A nanobody against an acidic face of a GTPase-activating protein

How does a binder hold a surface where acidic side chains lie right beside greasy ones? Covering a hydrophobic group is usually favorable, but covering a carboxylate strips away water that something must replace. That was the problem posed by this site on a GTPase-activating protein from Desulfuromonadales.

The target sequence, possibly one domain of the protein, was: MAFKKILGRLVESVPGAKGAILADWEGESVDQVARMDDYELKVIGAHKGVILANLRDVVRRLEGSDLKEIVVTSAGMQIIIMPVTPEYFLVLTLDRSDALGRALFEARRCVVSLRDEIL

The starting nanobody was: DVQLVESGGGLVNPGGSLRLSCAASGRISSSNVMGWFRQAPGKEREFVVAISGSGRTKDAVSLEGRFTISRDNAKNTVYLQINSLRPEDTAVYYCASARVPRVSSIGRPGGWDYWGQGTLVTVSS

The two are predicted to dock like this:
Amino acid sequence: MAFKKILGRLVESVPGAKGAILADWEGESVDQVARMDDYELKVIGAHKGVILANLRDVVRRLEGSDLKEIVVTSAGMQIIIMPVTPEYFLVLTLDRSDALGRALFEARRCVVSLRDEIL
Amino acid sequence: DVQLVESGGGLVNPGGSLRLSCAASGRISSSNVMGWFRQAPGKEREFVVAISGSGRTKDAVSLEGRFTISRDNAKNTVYLQINSLRPEDTAVYYCASARVPRVSSIGRPGGWDYWGQGTLVTVSS
Repeated sequence: MAFKKILGRLVESVPGAKGAILADWEGESVDQVARMDDYELKVIGAHKGVILANLRDVVRRLEGSDLKEIVVTSAGMQIIIMPVTPEYFLVLTLDRSDALGRALFEARRCVVSLRDEIL
Repeated sequence: DVQLVESGGGLVNPGGSLRLSCAASGRISSSNVMGWFRQAPGKEREFVVAISGSGRTKDAVSLEGRFTISRDNAKNTVYLQINSLRPEDTAVYYCASARVPRVSSIGRPGGWDYWGQGTLVTVSS
């Protein structure tokens, strides 16, 4: 799937990035990329289980139209959620708080690339 | 588990109008892109128009805006309004659905996941 290349570039460009996912607001994943070294045991599970469920509820209450980004910070993890279209959003996970500014910058660029490939 | 059923085809006079419907059943997300293709006798299936879950549309430039798509997500139904019908519009019209068709591939049948059986539109010559 062509989205995997766009997501891969994002993950490679952000220090500490653990993975990225393109998903719809009904909880269906379109595509995703995970780092091979330590990502698969913890972060993919968190991406799909907790994050998507909570995001669906929030977006439905806000109707999603004016949301720019959501940043969730916890001990050892930061999660960036950005709408791509009214139907889809990007999730980026990273483990370095000092990389947040870079992550937001690169995520915004990734959203533009994804949006150009989606109707 | 996914079905698309077209209706509304028939015989019409040149210059007339026709509205096709496509009812979707099964597990089709409201975020899916819906669209219409058509296949004239002896020709390949060609793209007509598509609509995203939020209502953004793309149409084939050669059709000069005579084809308008709309959708009703509450009824899980998409519509095709065809105006100023011409004999060359005679074709079987197919409804299609895709989760995330890329803009670069939206005009190709291979970019779509589910298809209806088609409904025939005949414009008398």

Every structure here was predicted, and every change in binding came from a computer model judging those structures, with nothing measured. Residues are numbered sequentially along each chain, not by an antibody scheme.

At the start, the nanobody's first binding loop, CDR1, met target E26, E87 and Y88. CDR2 gathered around target E87 and the chain's last residue, L119, while CDR3 reached target F3, V30, Y88 and E117 through L119. A script made swaps in the binder, always starting from the best design so far, which we will call the baseline.

After the first swap, S52P, the predicted affinity was lower. This CDR2 serine had hydrogen-bonded to target E87 and rested against L119. Proline has no hydroxyl and constrains the backbone, either of which may have mattered, but the design could not be placed reliably on the target.

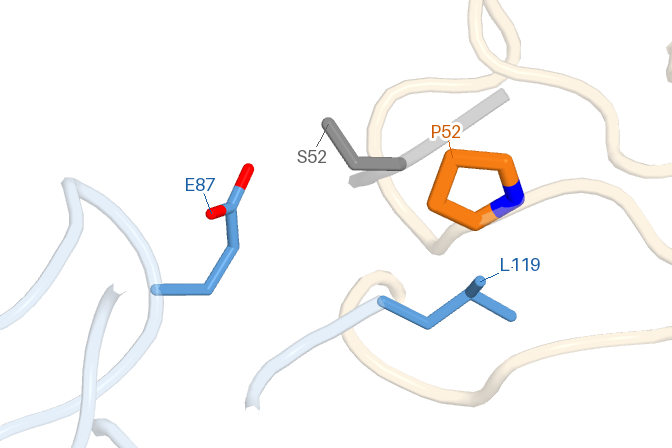
S52P beside target E87 and L119, with the old side chain gray, the new one orange and target residues blue. In every panel, a dashed line is a polar contact in that particular model; only those that persist from model to model count as bonds in the text.

Applied to the baseline, A50L, S52P and P101E disfavored binding in the model. Binder A50 in CDR2 had only grazed target L119, and P101 in CDR3 had grazed target E117 and L119. Again no dependable pose emerged, and the added swaps did not rescue the proline at 52.

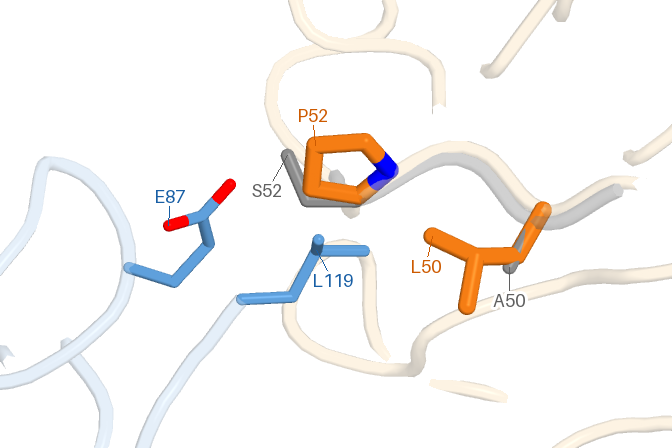
S52P and A50L, laid onto the earlier pose, near target E87 and L119.

Next came R56K, S104I and I106F, and computed binding deteriorated. Binder R56 in CDR2 had hydrogen-bonded to the backbone of target L119. In CDR3, I106 had leaned on that same leucine and S104 had brushed target E117. With the new pose uncertain, no single swap could be blamed.

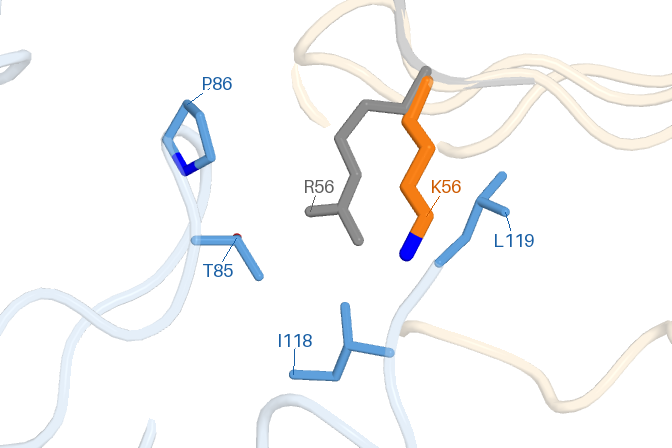
R56K, laid onto the earlier pose, near target T85, P86, I118 and L119.

With S31R, S54V and K58T, predicted binding suffered. Binder S31 in CDR1 had contacted target E87 and Y88, while K58 in CDR2 scarcely reached target L119. Binder S54 had held target E87 through both backbone and hydroxyl. Valine lacks that hydroxyl, a plausible cost, though there was no trustworthy pose to confirm it.

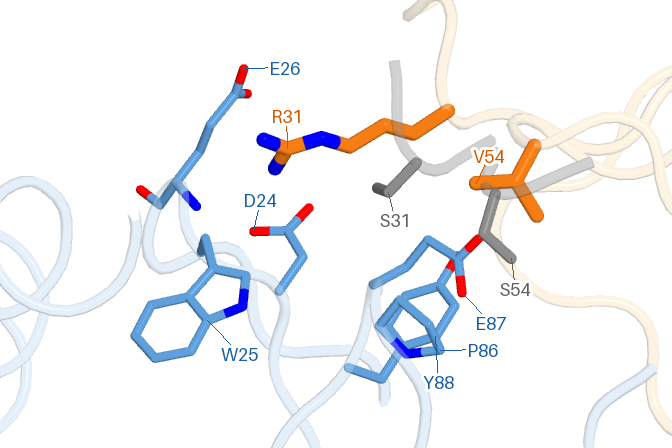
S31R and S54V, with target D24, W25, E26, P86, E87 and Y88.

R56F alone yielded a binder expected to grip less firmly than the baseline. A phenyl ring cannot donate the hydrogen bond that arginine had offered the backbone of target L119. That may explain the loss, although the ring's own position remained unresolved.

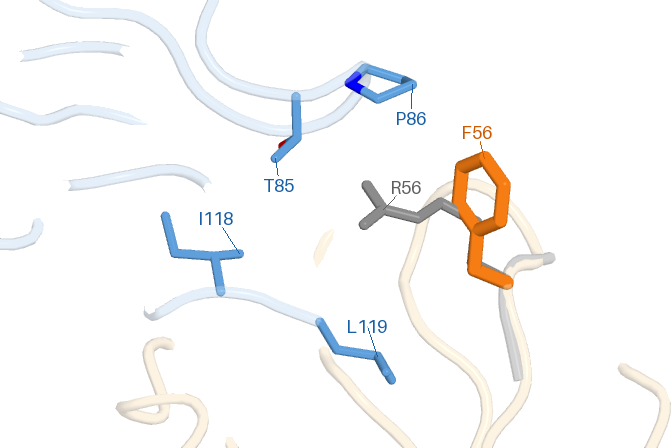
R56F, laid onto the earlier pose, beside target T85, P86, I118 and L119.

Relative to the baseline, P101I with V103R strengthened the modelled association. In CDR3, R103 kept valine's backbone hydrogen bond to target E117, added bonds to the backbones of D116 and I118, and lay along E117, I118 and L119. Binder I101 made only glancing contact, and binder V33 left target L119. Arginine's long arm and hydrogen-bond donors probably suited the carbonyls of this tail, though neither swap was tested alone. Both were carried forward.

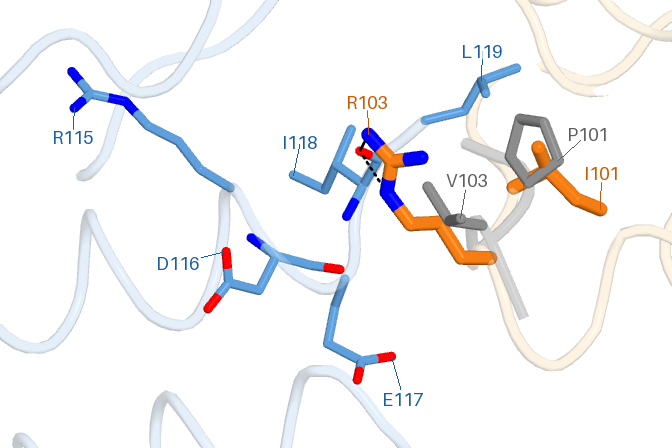
V103R and P101I along target R115 through L119.

After S31L, R108S and G111A, the predicted affinity was higher. At binder position 31, leucine gave up a backbone hydrogen bond to target Y88 but lay against D24 and E26 as well as E87, perhaps covering their carbon stems. The CDR3 positions 108 and 111 had no lasting target contact before or after. Meanwhile binder I101 gained a backbone hydrogen bond with target L119, and binder R103 stopped packing against target I118. The credit could not be divided, and all three swaps entered the baseline.

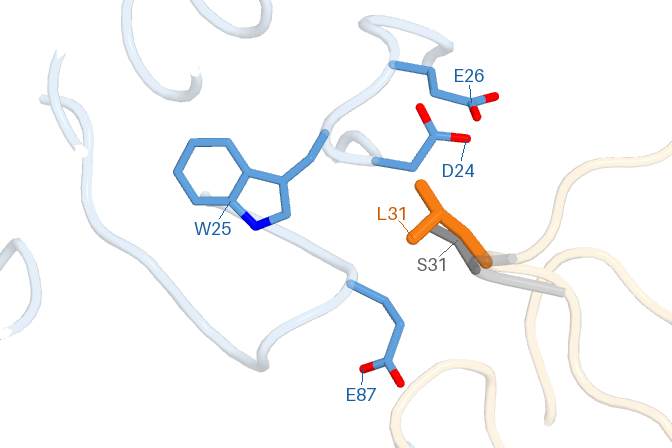
S31L among target D24, W25, E26 and E87.

Applied to this new baseline, R56G was predicted to disfavor binding. By now the arginine formed a salt bridge with target E87, touched T85 and L119, and still bonded to the L119 backbone. Glycine kept none of this. Binder K58 settled against target L119, apparently without making up the difference.

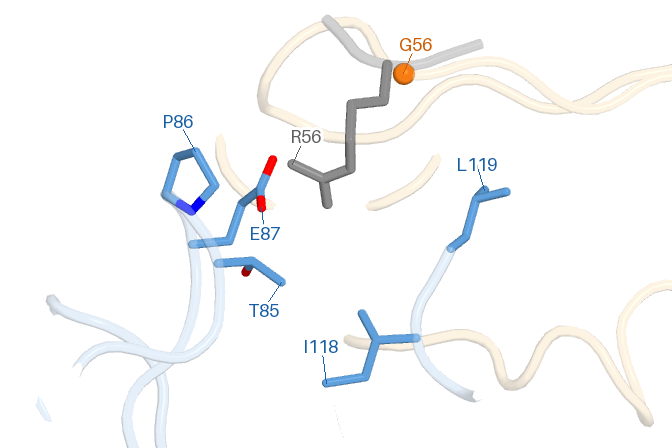
R56G, with target T85, P86, E87, I118 and L119.

Then came V100A, and computed binding improved. This CDR3 valine had sat among target F3, V30, Y88 and I118, and alanine kept all but F3. Next door, binder R99 gained contact with target E28, while binder R103 lost its bond to the backbone of target I118. The contacts did not clearly explain the gain, but a smaller side chain may have let the loop seat more comfortably. The alanine joined the baseline.

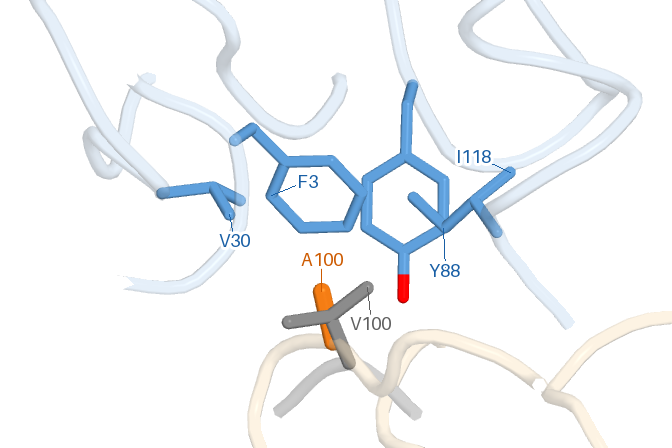
V100A among target F3, V30, Y88 and I118.

As for R99Y, modelled binding suffered. This CDR3 arginine had formed salt bridges with target D24 and E28. Tyrosine preserved the packing against target E28 and V30 and even hydrogen-bonded to D24, so the missing positive charge was a likely cause. Binder S29 and L31 also lost hold of target E26.

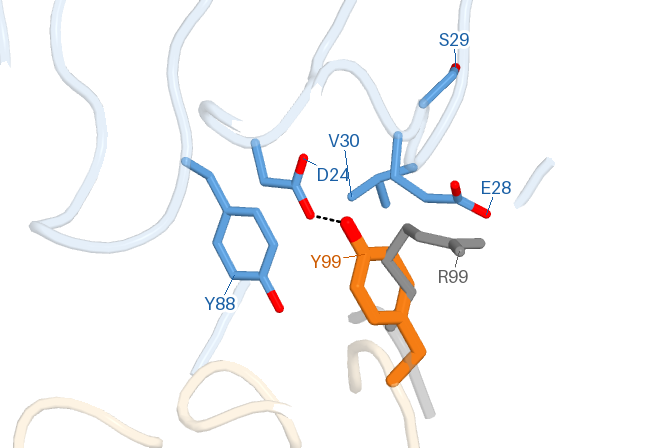
R99Y facing target D24, E28, V30 and Y88.

R56Y, R99V and R102N together yielded a binder predicted to grip far less firmly. The arginines had paired with target acids: 56 with E87, 99 with D24 and E28, and 102, in CDR3, with E117. Now tyrosine merely leaned on target L119, valine kept a backbone bond to Y88, and asparagine touched F3. Removing so much charge pairing at once probably explained the large drop.

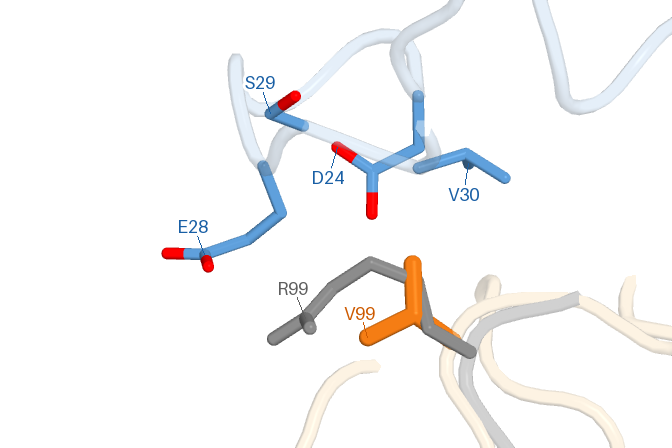
R99V facing target D24, E28, S29 and V30.

Relative to the baseline, R56G with S104E weakened the predicted association. Glycine again surrendered the contacts with target T85, E87 and L119, and binder S52 slipped off that leucine too. Glutamate at 104 found no stable partner where serine had skimmed target E117. Since R56G had already lost ground alone, the glutamate's share was unclear.

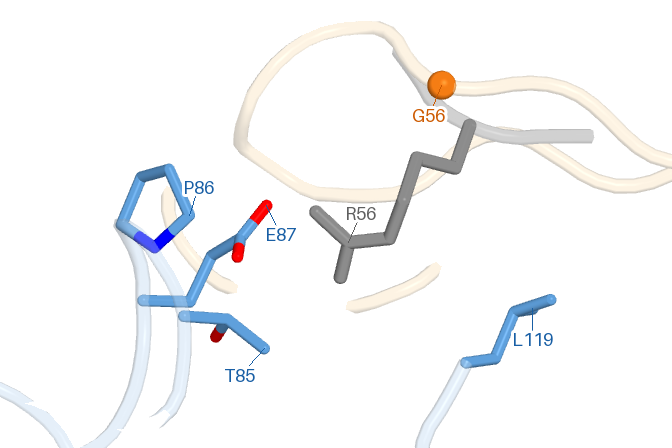
R56G beside target T85, P86, E87 and L119.

After I101Y and R102N, the computed affinity was much lower. Tyrosine lost isoleucine's backbone hydrogen bond with target L119 and only brushed the nearby hydrophobic residues. Asparagine still touched target F3 and E117 but could form no salt bridge. Binder A100 and R103 also lost packing against the target's tail, suggesting that this stretch of CDR3 had loosened.

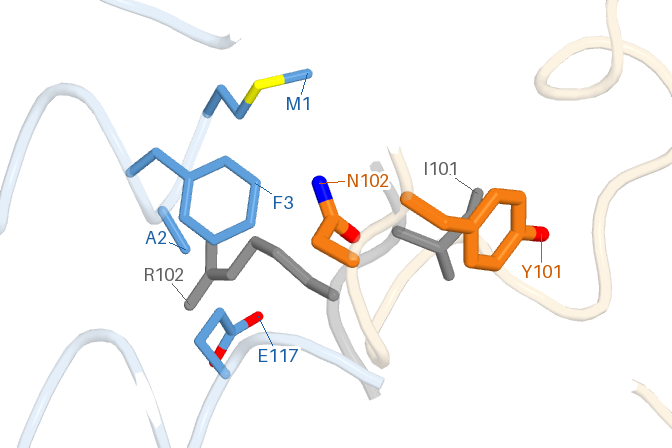
R102N and I101Y, with target M1, A2, F3 and E117.

Applied to the baseline, S29A and R103W strongly disfavored modelled binding. In CDR1, alanine could not make serine's hydrogen bond to target E26, and binder L31 came away from target D24, W25 and E26. Tryptophan retained the backbone bond to target E117 but, for all its size, lost arginine's packing against E117 and L119. Either loop could have been responsible.

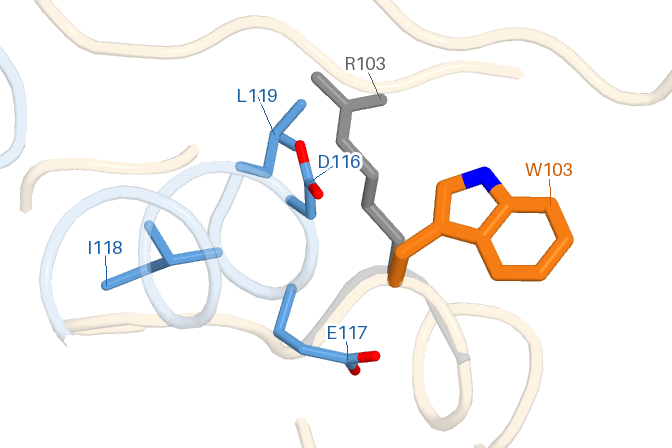
R103W beside target D116 through L119.

With R102K and S104G, predicted binding held about steady. Lysine preserved the salt bridge to target E117 and the packing against A2 and F3, and added a bond to the A2 backbone. Glycine gave up only a faint touch on target E117. This suggested that either long, positive side chain could serve at 102, but the baseline stayed as it was.

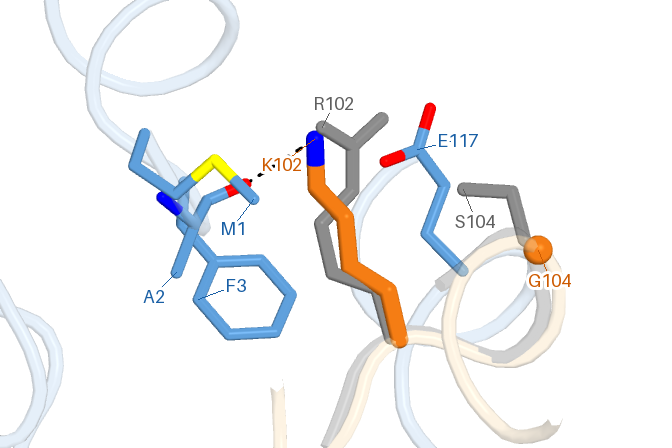
R102K and S104G, with target M1, A2, F3 and E117.

When it came to S54H, A100H and I101W, computed binding suffered badly. Binder S54 had bonded to target E87, A100 had nestled against target V30, Y88 and I118, and I101 had paired backbones with target L119. Rings may have crowded these spots, but without a reliable pose that remained a guess.

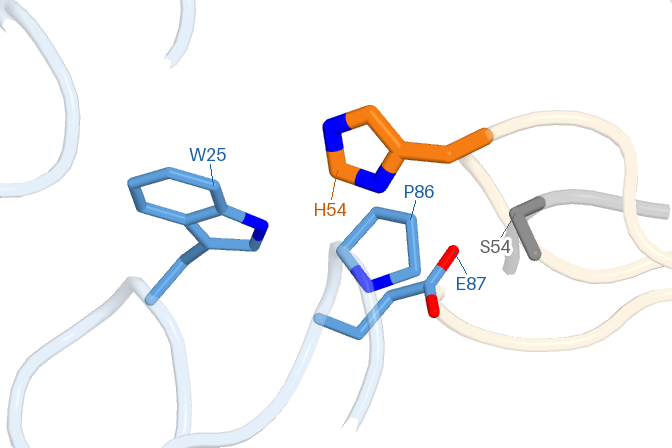
S54H near target W25, P86 and E87.

G53S, R102L and R103G yielded a binder expected to hold the target less firmly. In CDR2, the new serine kept glycine's backbone bond to target E87 and added one from its side chain. But leucine lost the salt bridge to target E117, glycine at 103 kept only its backbone bond to that residue, and binder L31 lost much of its packing. Those losses apparently outweighed any gain.

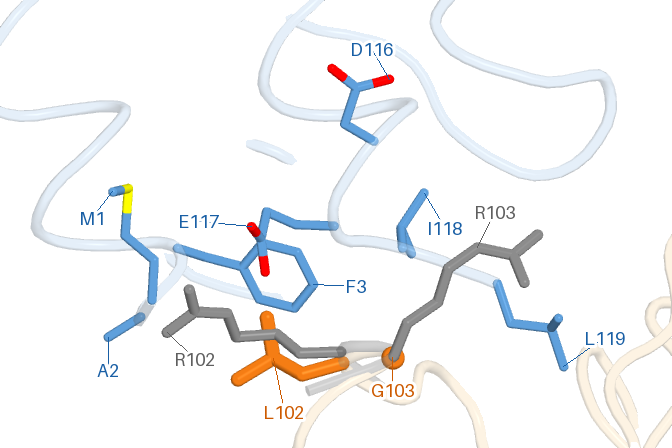
R102L and R103G, with target A2, F3 and D116 through L119.

Relative to the baseline, V33K with I106V greatly weakened the predicted association. In CDR1, valine had hardly reached target Y88 and L119, whereas lysine pressed against both and hydrogen-bonded to Y88. Binder position 106 stayed at the fringe of target L119. Elsewhere, binder S52 lost its bond to target E87, and binder R99 its packing against target E28 and V30, although other contacts formed. The longer lysine may have disturbed its neighbors.

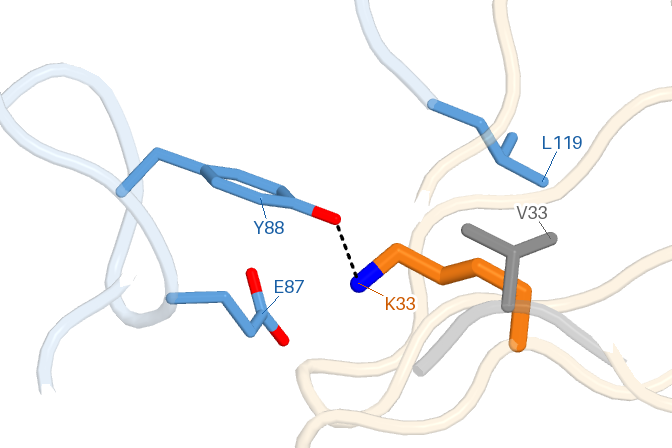
V33K beside target E87, Y88 and L119.

The best design overall was therefore the one completed by V100A, which also carried S31L, P101I, V103R, R108S and G111A. It was predicted to bind far better than the start, with moderate confidence in its modelled interface.

Its sequence was: DVQLVESGGGLVNPGGSLRLSCAASGRISSLNVMGWFRQAPGKEREFVVAISGSGRTKDAVSLEGRFTISRDNAKNTVYLQINSLRPEDTAVYYCASARAIRRSSIGSPGAWDYWGQGTLVTVSS

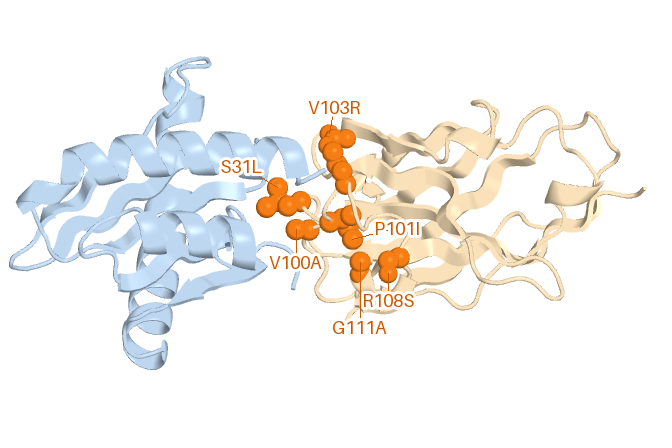
The final complex, with the target pale blue, the binder pale orange and side chains changed from the start as orange spheres.

So what did this target want? The predictions favored positive side chains placed against particular acids: binder R56 at target E87, binder R99 at target D24 and E28, and arginine or lysine at 102 against target E117. They favored a CDR3 whose backbone at 101 and 103 paired with the target's tail, with isoleucine and arginine there in the best design, and they preferred alanine to valine at 100, on the hydrophobic patch. That design also used leucine at 31 for packing, and serines at 29, 52 and 54 for hydrogen bonds to target E26 and E87.

The predictions argued against proline at 52 and against trading away arginine at 56 or 99. Less certainly, because the swaps came in groups, they disfavored neutral residues at 102 and 103, rings at 54, 100 and 101, and lysine at 33. Even on this acidic surface, a positive charge seemed most useful where it had a partner and room to reach it.